# Mutational analysis of a minibinder against the kexin P/Homo B domain

The target was the P/Homo B domain of kexin from Candida albicans.

Target sequence: VKPQAWYYSDIIEVNQTITTTPEQKAPSKRDSPQKIIHSSVNVSEKDLKIMNVERVEHITVKVNIDSTYRGRVGMRIISPTGVISDLATFRVNDASTRGFQNWTFMSVAHWGETGIGEWKVEVFVDDSKGDQVEINFKDWQFRIFGESID

Starting binder sequence: QYTKDDYLNLQVGFDDPGDPETSELPIIITVQRKGEEPVVIYEVKKKVKKEDREIIEEQAIEFAKYIAKILLGQ

Structure prediction before any mutation:
């Protein structure tokens, strides 16, 4: 029997864009602030108790992100206790223009956490190359798969 | 050798190239020690029918959980 998701968020619409610009970076590195799209979901104790979730085993984050250069997109999720999963890292050889369409990321880094509280997603772009990259973080959905109490 | 103090991030993604019939399914498994960059330990791309994506995704997740059990000694 396969484990099923014990908690599903609604689809969370974000619809925020990052566009890197060609910049003159050599003389003014300090003037290039990092752009990060933030989104979060709150998971209540009630939500998890209704689903009999005592402890997290794994989580998934399903995303829709448009990108002109997919390998320049990064994404991490931060649990309510501050544990970070680097869900998407920069992949310089992935020059796809197709983005992430219903792309599912999974992490076991949060195994044993209660899961109660705010889960934060951060989407960002590698702007170190001086070319123009555009991304649009459209939406995401969060799921917790967990251990139940007998 | 990895220990119980390391944690494992598993990335199971779909690459949807806009093909009406099929998707590419990159299955990427990484291991991350606390405070370090993830290290890819397994990466394949599998071409699947779009109708099979959920089943293959579930199988990939179970595979990754099994790898985590072996590598972390759980």
């Amino acid at each position: 029997v396969k484990p099923q998701a014990w908690y599903y968020s609604d689809i969370i619409e974000v619809n925020q864009t990052i566009t890197t610009t060609p910049e003159q970076k050599a003389p003014s590195k300090r003037d290039s602030p990092q752009k990060i799209i933030h989104s979060s979901v709150n998971v209540s104790e009630k939500d998890l108790k209704i689903m009999n979730v005592e402890r997290v085993e794994h989580i998934t984050v399903k995303v829709n992100i448009d990108s002109t250069y997919r390998g320049r997109v990064g994404m991490r999720i931060i649990s309510p206790t501050g544990v970070i999963s680097d869900l998407a890292t920069f992949r310089v050889n992935d020059a796809s223009t197709r983005g992430f369409q219903n792309w599912t990321f999974m992490s076991v880094a949060h195994w044993g956490e209660t899961g109660i509280g705010e889960w934060k997603v951060e989407v960002f772009v590698d702007d170190s190359k001086g070319d123009q990259v555009e991304i649009n973080f459209k939406d995401w959905q969060f799921r917790i798969f967990g251990e139940s109490i007998d | 050798q990895y220990t119980k103090d390391d944690y494992l991030n598993l990335q199971v993604g779909f690459d949807d190239p806009g093909d009406p019939e099929t998707s590419e399914l990159p299955i990427i498994i990484t291991v991350q020690r606390k405070g370090e960059e993830p290290v890819v330990i397994y990466e394949v791309k599998k071409k699947v029918k779009k109708e099979d994506r959920e089943i293959i995704e579930e199988q990939a997740i179970e595979f990754a959980k099994y790898i985590a059990k072996i590598l972390l000694g759980q």

All structures and effects on binding described here were predicted by computation rather than measured.

## 1. Val12→Thr + Asp15→Tyr + Pro17→Gly + Gln74→Trp

The starting binder served as the reference, the best design so far, on which each variant was built. Its Asp15 formed salt bridges with target Arg70 and Arg98, Pro17 rested on Arg98, and Val12 and Gln74 made only marginal contacts.

The calculation disfavored the variant, and it was discarded. No reliable binding geometry emerged, so contacts could not explain the result.

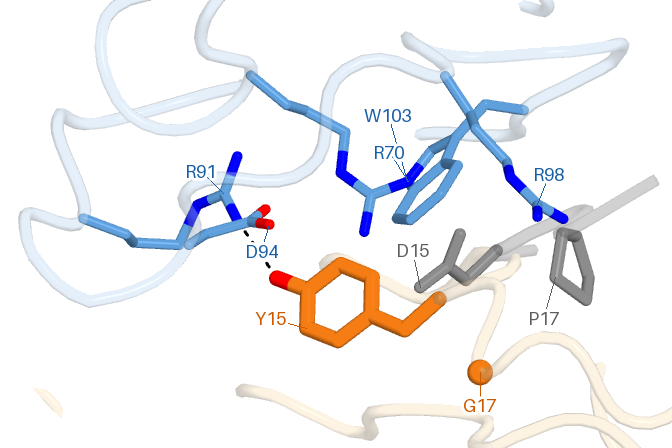
Asp15→Tyr and Pro17→Gly near target Arg70, Arg98 and Trp103, with old side chains in gray, new ones in orange and target residues in blue. In every panel, a dashed line is a polar contact in that particular model; the discussion ignores those that don't recur across predictions.

## 2. Gln11→Ile + Gln32→Glu

Gln11, in the binder's first strand, hydrogen-bonded to the backbone of target Asp86 and lay against Leu87 and Phe105. Gln32, in the second strand, also bonded to Asp86.

The pair was computed to be neutral, and the reference stood. Ile11 met target Trp103 and Phe105, whereas Glu32 brought a negative charge beside Asp86. Added hydrophobic contact may have offset the repulsion.

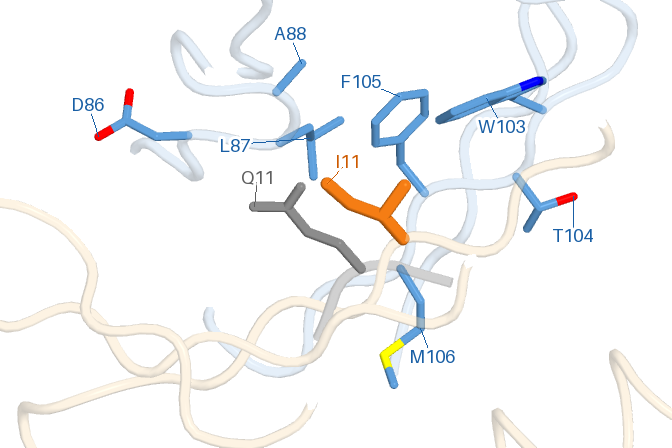
Gln11→Ile with target Asp86, Leu87, Trp103 and Phe105.

## 3. Pro38→Lys + Glu58→Tyr

Binder loop residue Pro38 touched target Thr89, while Glu58 in the binder's helix had no consistent partner.

Predicted binding hardly changed, and neither mutation was kept. Lys38 preserved the Thr89 contact and bonded to the backbone of target Asp86, but binder Gln32 lost its bond to that residue, perhaps an even exchange.

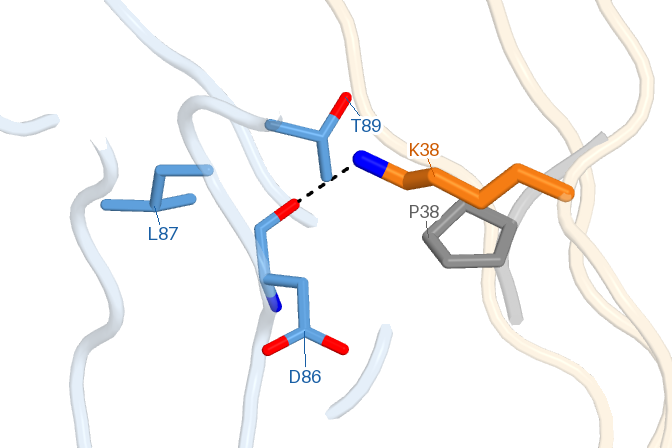
Pro38→Lys with target Asp86, Leu87 and Thr89.

## 4. Phe14→Val + Asp15→Glu + Glu24→Lys + Glu57→Ser

Binder Asp15 bridged target Arg70 and Arg98, and helical Glu57 hydrogen-bonded to target Thr104. Phe14 and Glu24 only grazed the target.

This combination was expected to hurt binding and was dropped. Glu15 paired with Arg70 alone, and Lys24 and Ser57 had no stable partners. Removing acidic groups from a binder facing basic residues may have contributed, although no mutation was tested alone.

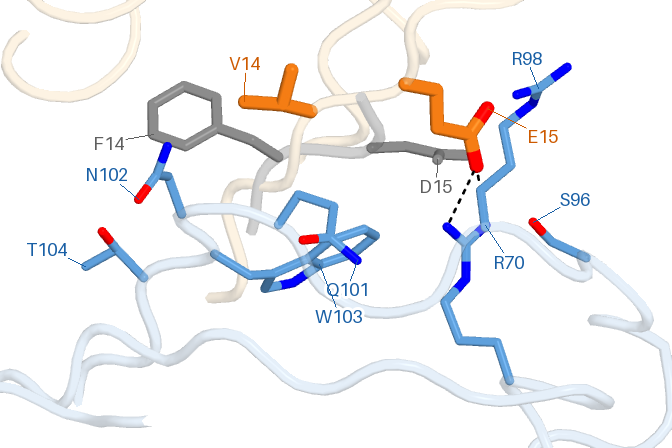
Asp15→Glu and Phe14→Val with target Arg70, Arg98, Gln101 and Trp103.

## 5. Tyr7→Glu + Arg53→Ile + Glu58→Arg + Ala68→Met

Tyr7, in the binder's first strand, lay against target Ala109. The three helix positions had little or no contact.

The outcome was computed to be unfavorable, leaving the reference in place. Met68 reached target Val108, but Glu7 found no regular partner, and binder Asn9 and Leu10 lost contacts with target Ser107 and Met106. Despite new backbone bonds at binder Val12, the strand may have been seated less well.

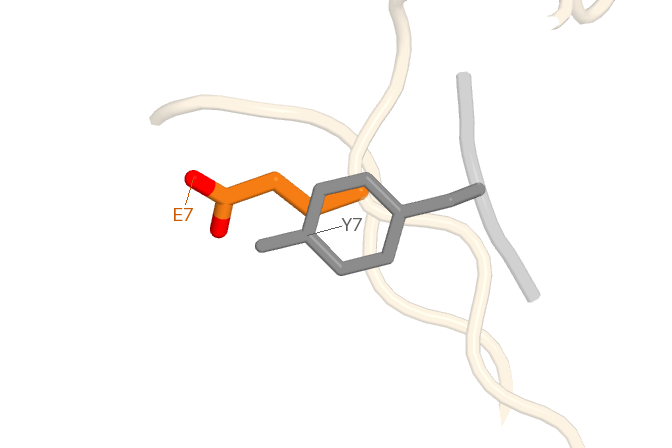
Tyr7→Glu, with the old binder superimposed on the new pose and no target residue near enough to draw.

## 6. Asn9→Ser + Gln11→Tyr + Gly13→Leu + Lys65→Tyr

Binder Asn9 hydrogen-bonded to target Ser85 and Ser107, and Gln11 contacted target Asp86, Leu87 and Phe105. Gly13 skimmed target Trp103, and helical Lys65 leaned on target His58.

The calculation showed no preference, so the reference was retained. In a shifted pose, Leu13 met target Arg91, Phe100 and Trp103, and Tyr65 bonded to target Gln4 and Glu57 while touching His58 and Trp111. Losing the Asn9 bonds and other contacts may have cancelled these gains.

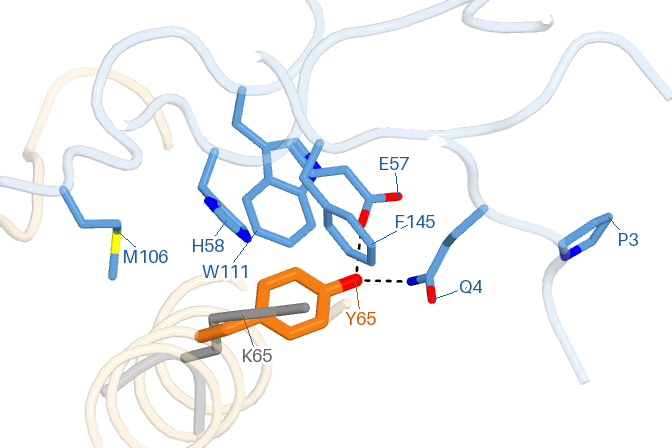
Lys65→Tyr with target Gln4, Glu57, His58, Trp111 and Phe145.

## 7. Leu10→Val + Gln11→Thr + Pro17→Glu + Ile61→Asn

Binder Leu10 paired backbone to backbone with target Met106 and covered Met106 and Val108, while helical Ile61 contacted target His58 and Met106. Gln11 bonded to target Asp86, and Pro17 touched target Arg98.

The variant was disfavored and set aside. Thr11 bonded to the backbone of target Leu87 and Glu17 bridged target Arg70, but Val10 lost the backbone pairing and the Val108 contact. That loss, together with polar Asn61 against hydrophobic Met106, plausibly outweighed the gains.

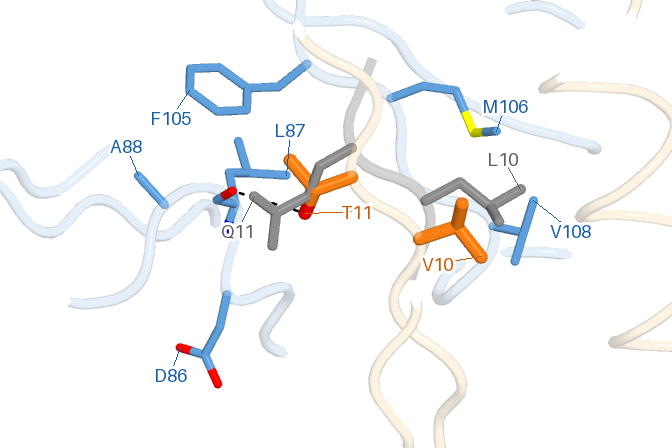
Gln11→Thr and Leu10→Val with target Leu87, Phe105, Met106 and Val108.

## 8. Val12→Gln + Phe14→Leu

Both residues lay in the binder's first strand, in light contact with target Trp103, Thr104 and their neighbors.

The mutations were computed to be unfavorable and were not adopted. Gln12 and Leu14 gained backbone bonds to target Thr104 and Gln101, while binder Glu43 and Glu57 lost polar contacts. These exchanges gave no clear explanation, although the loss of valine's strong strand preference may have mattered.

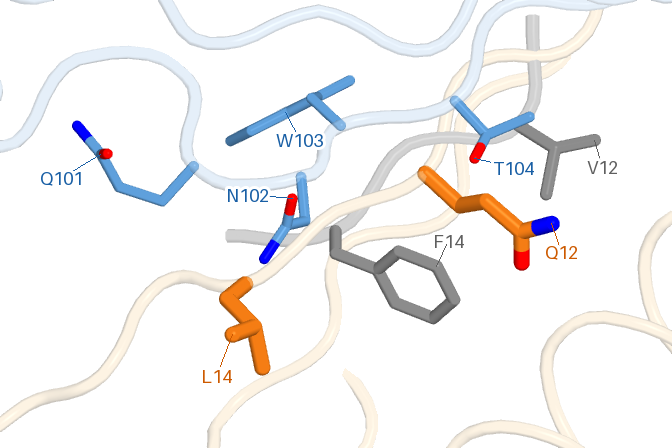
Phe14→Leu and Val12→Gln with target Gln101, Asn102, Trp103 and Thr104.

## 9. Tyr7→Glu + Leu8→Phe + Ile61→Leu + Glu62→Ser

Binder Tyr7 touched target Ala109, Leu8 paired with the backbone of target Val108, and Ile61 contacted target His58 and Met106. Glu62 had no regular partner.

The calculation disfavored this set, and the reference remained. Phe8 kept the backbone pairing, Leu61 exchanged His58 for target Thr104, and Glu7 bonded to the backbone of target Asp86, close to its negative charge. Repulsion or altered helix packing could have contributed, but neither was isolated.

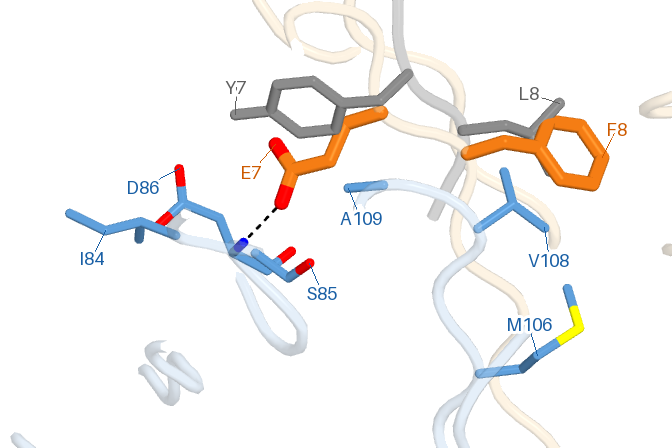
Tyr7→Glu and Leu8→Phe near target Asp86, Met106 and Val108, with the old binder superimposed on the new pose.

## 10. Leu8→Phe + Pro17→Asp + Glu51→Lys + Arg53→Gln

Binder Leu8 shared a backbone bond with target Val108, and Pro17 rested on target Arg98. Glu51 and Arg53 made little or no contact.

The mutations were expected neither to help nor to hurt and were not retained. Phe8 maintained the bond and lay against Val108, while Asp17 only brushed Arg98. Position 8 probably tolerated phenylalanine because its main interaction used the backbone.

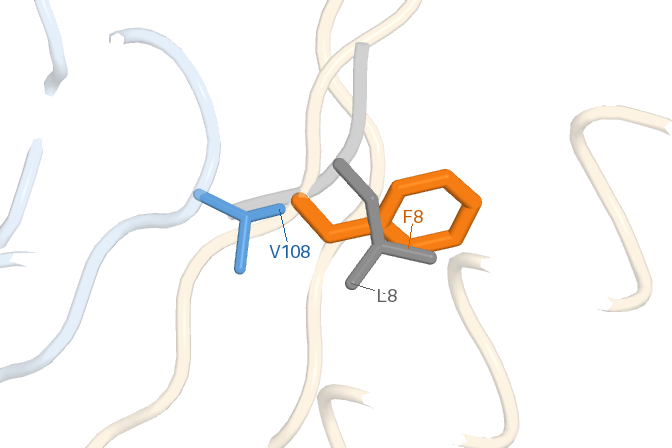
Leu8→Phe with target Val108.

## 11. Gln1→Gly + Tyr7→Pro + Gln11→Glu + Pro17→Asp

Binder Gln11 contacted target Asp86, Leu87 and Phe105. Tyr7 and Pro17 touched target Ala109 and Arg98, respectively, and Gln1 had no stable partner.

The computed effect was negligible, and the reference was kept. Pro7 still met Ala109, and Glu11 formed a salt bridge with target Arg91 and a hydrogen bond to Trp103. Binder Glu43 lost its own bridge to Arg91, suggesting that one acid had merely replaced another.

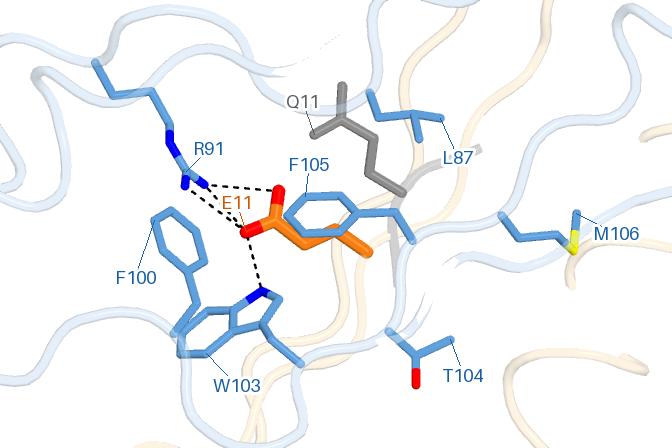
Gln11→Glu with target Arg91, Trp103 and Phe105.

## 12. Phe14→Leu + Asp15→Tyr + Pro26→Val + Glu43→Asp

Binder Asp15 paired with target Arg70 and Arg98, and third-strand Glu43 with target Arg91. Second-strand Pro26 sat against target Trp103, which Phe14 touched lightly.

The variant was neither favored nor disfavored and was not carried forward. Val26 and Asp43 preserved their predecessors' contacts. Tyr15 lay along both Arg70 and Arg98 and hydrogen-bonded to the former, while binder Glu24 bridged the latter, possibly compensating for the missing aspartate.

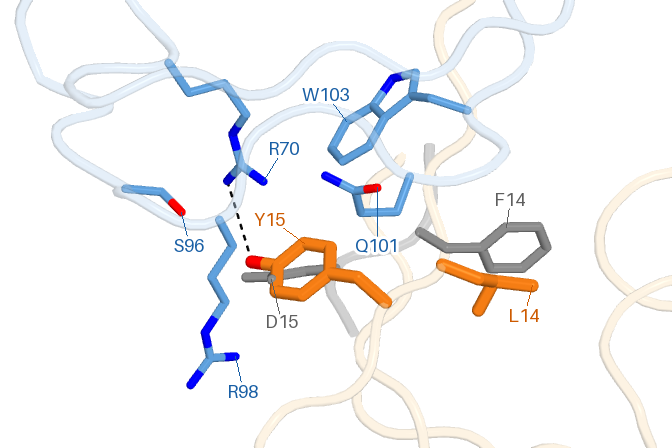
Asp15→Tyr and Phe14→Leu near target Arg70, Arg98, Gln101 and Trp103, with the old binder superimposed on the new pose.

## 13. Leu8→Tyr + Gly13→Tyr

Binder Leu8 was backbone-paired with target Val108, and Gly13 lay just within reach of target Trp103 and Thr104.

The pair was computed to be probably unfavorable and was dropped. Tyr13 engaged target Arg91, Phe100, Trp103 and Phe105, but the pose moved: Tyr8 now paired with target Ala109, and binder Leu10 with Val108. Accommodating the bulky rings may have displaced the strand from its original register.

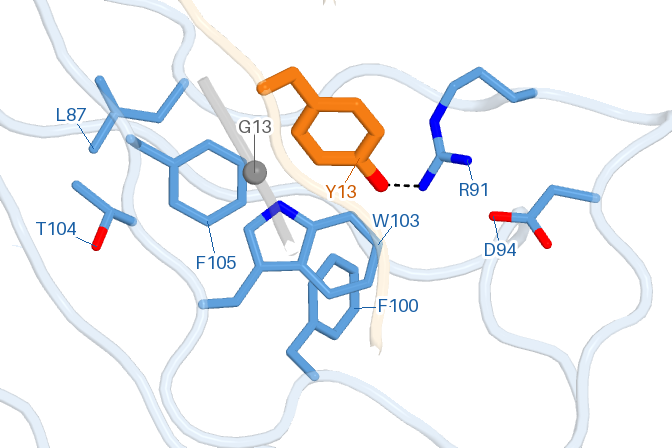
Gly13→Tyr with target Arg91, Phe100, Trp103 and Phe105.

## 14. Asn9→Ser + Asp15→Tyr + Pro38→Asn + Gln59→Asp

Binder Asn9 bonded to target Ser85 and Ser107, Asp15 bridged target Arg70 and Arg98, and Pro38 touched target Thr89. Gln59 had no consistent contact.

Predicted binding stayed about level, and the reference was unchanged. Ser9 bonded to the backbone of target Asp86, Tyr15 bonded to Arg98, and Asn38 remained on Thr89. These substitute contacts, with a new bridge from binder Asp19 to Arg98, may have balanced the losses.

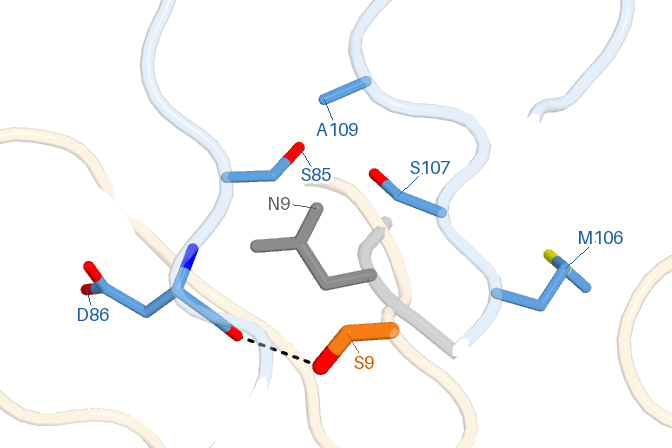
Asn9→Ser with target Ser85, Asp86 and Ser107.

## 15. Leu10→Gln + Gln32→Tyr

Binder Leu10 paired with the backbone of target Met106 and lay over Met106 and Val108. Gln32 hydrogen-bonded to target Asp86.

The calculation slightly favored this variant, which became the reference. Gln10 kept both interactions with Met106, Tyr32 settled against target Asp86 and Thr89, and binder Tyr7 and Asn9 gained bonds to the nearby target backbone. A closer fit around Asp86 may have supplied the small gain.

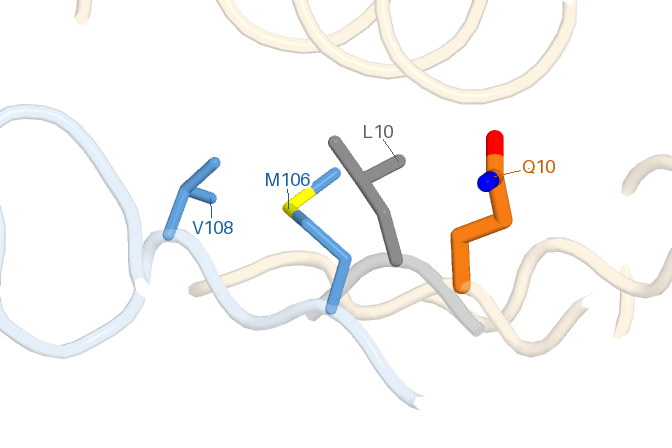
Leu10→Gln with target Met106 and Val108.

## 16. Tyr7→Gln + Pro26→Ile + Tyr32→Arg + Arg33→Lys

In the new reference, Tyr7 touched target Ser85 and Ala109 and bonded to the Asp86 backbone. Pro26 contacted target Trp103, Tyr32 lay on target Asp86 and Thr89, and Arg33 had no stable partner.

These mutations were expected to help greatly, and the variant replaced the reference. Arg32 formed a salt bridge with Asp86, Gln7 bonded to the backbone of target Ile84, and Ile26 stayed on Trp103. Binder Glu57 also gained a bridge to target Lys62. Charge complementarity at Asp86 and replacement of a proline within a strand were both plausible causes, but their contributions could not be separated.

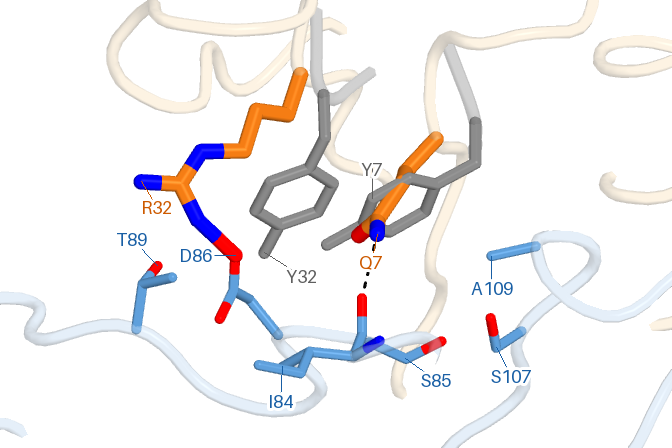
Tyr7→Gln and Tyr32→Arg with target Ile84, Asp86, Thr89 and Ala109.

## 17. Asp5→Asn + Gln7→Glu + Ile27→Met + Ile70→Val

Of these binder residues, only Gln7 consistently engaged the target, at Ala109 and the backbone of Ile84.

The set was computed to be neutral and was not kept. Glu7 touched target Ser85 and bonded to the Asp86 backbone, possibly offsetting the repulsion between the two acids. Glutamate here, also present in disfavored variants 5 and 9, was therefore not invariably accompanied by a penalty.

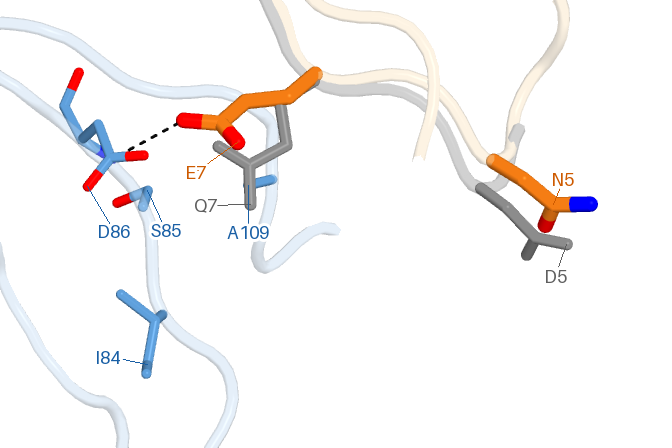
Gln7→Glu and Asp5→Asn with target Ile84, Ser85, Asp86 and Ala109.

## 18. Gln10→Leu + Val40→Thr + Arg53→Glu + Ile67→Leu

In the reference, Gln10 held target Met106 through backbone pairing alone. The other three residues had no persistent target contacts.

The variant was slightly favored and was adopted. The restored Leu10 added side-chain contact with Met106, binder Gln7 bonded to the backbone of target Asp86, and binder Val12 met target Thr104. Leucine plausibly suited the nonpolar methionine, but the opposite mutation had also accompanied a slight gain in variant 15, so its role remained uncertain.

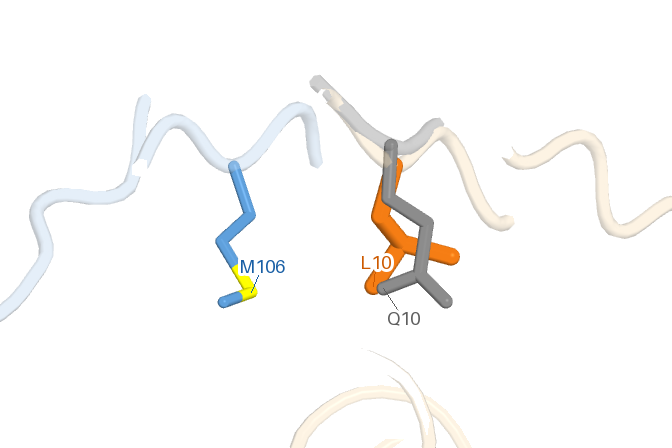
Gln10→Leu with target Met106.

## Final design and target preferences

Variant 18 was the best design overall and was computed to be far more favorable than the start. It carried Tyr7→Gln + Pro26→Ile + Gln32→Arg + Arg33→Lys + Val40→Thr + Arg53→Glu + Ile67→Leu, and its interface was predicted with confidence.

Final binder sequence: QYTKDDQLNLQVGFDDPGDPETSELIIIITVRKKGEEPVTIYEVKKKVKKEDEEIIEEQAIEFAKYLAKILLGQ

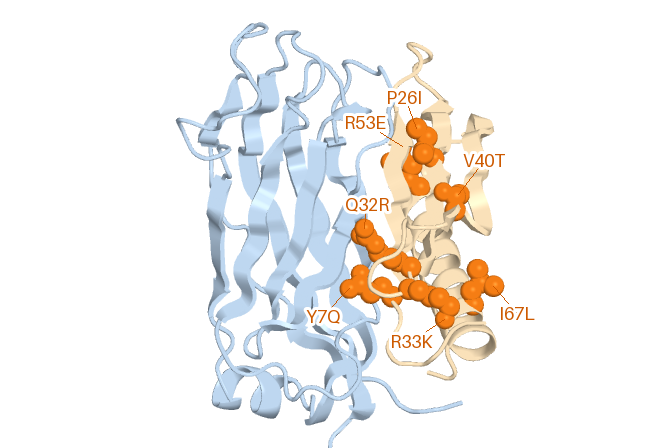
The final complex, with the target in pale blue, the binder in pale orange and side chains differing from the start as orange spheres.

The predictions favored a binder strand paired with the target's sheet, with Leu8, Leu10 and Val12 making backbone bonds to target Val108, Met106 and Thr104, respectively. Binder Gln11 lay against target Trp103 and Phe105, and a nonpolar residue at binder position 26 also covered Trp103. From the helix, Ile61, Lys65 and the small Ala64 and Ala68 covered the patch formed by target His58, Met106 and Val108.

Around this core, the favored design matched the target's charges. It placed arginine at binder position 32 against target Asp86, and acids at positions 15, 43 and 57 against target Arg70, Arg91 and Lys62, although tyrosine could be tolerated at 15. Uncharged, polar Gln7 bonded to the target backbone at Ile84 and Asp86.

Because mutations always came in groups, the features to avoid were less certain. Every variant that replaced binder Val12 or Ile61 was disfavored, and glutamate at position 7 or 32 never accompanied a gain. Large residues at position 13 added contacts but came with shifted poses and no benefit. Overall, the predictions favored preserving the strand register and complementing nearby charges over adding bulk.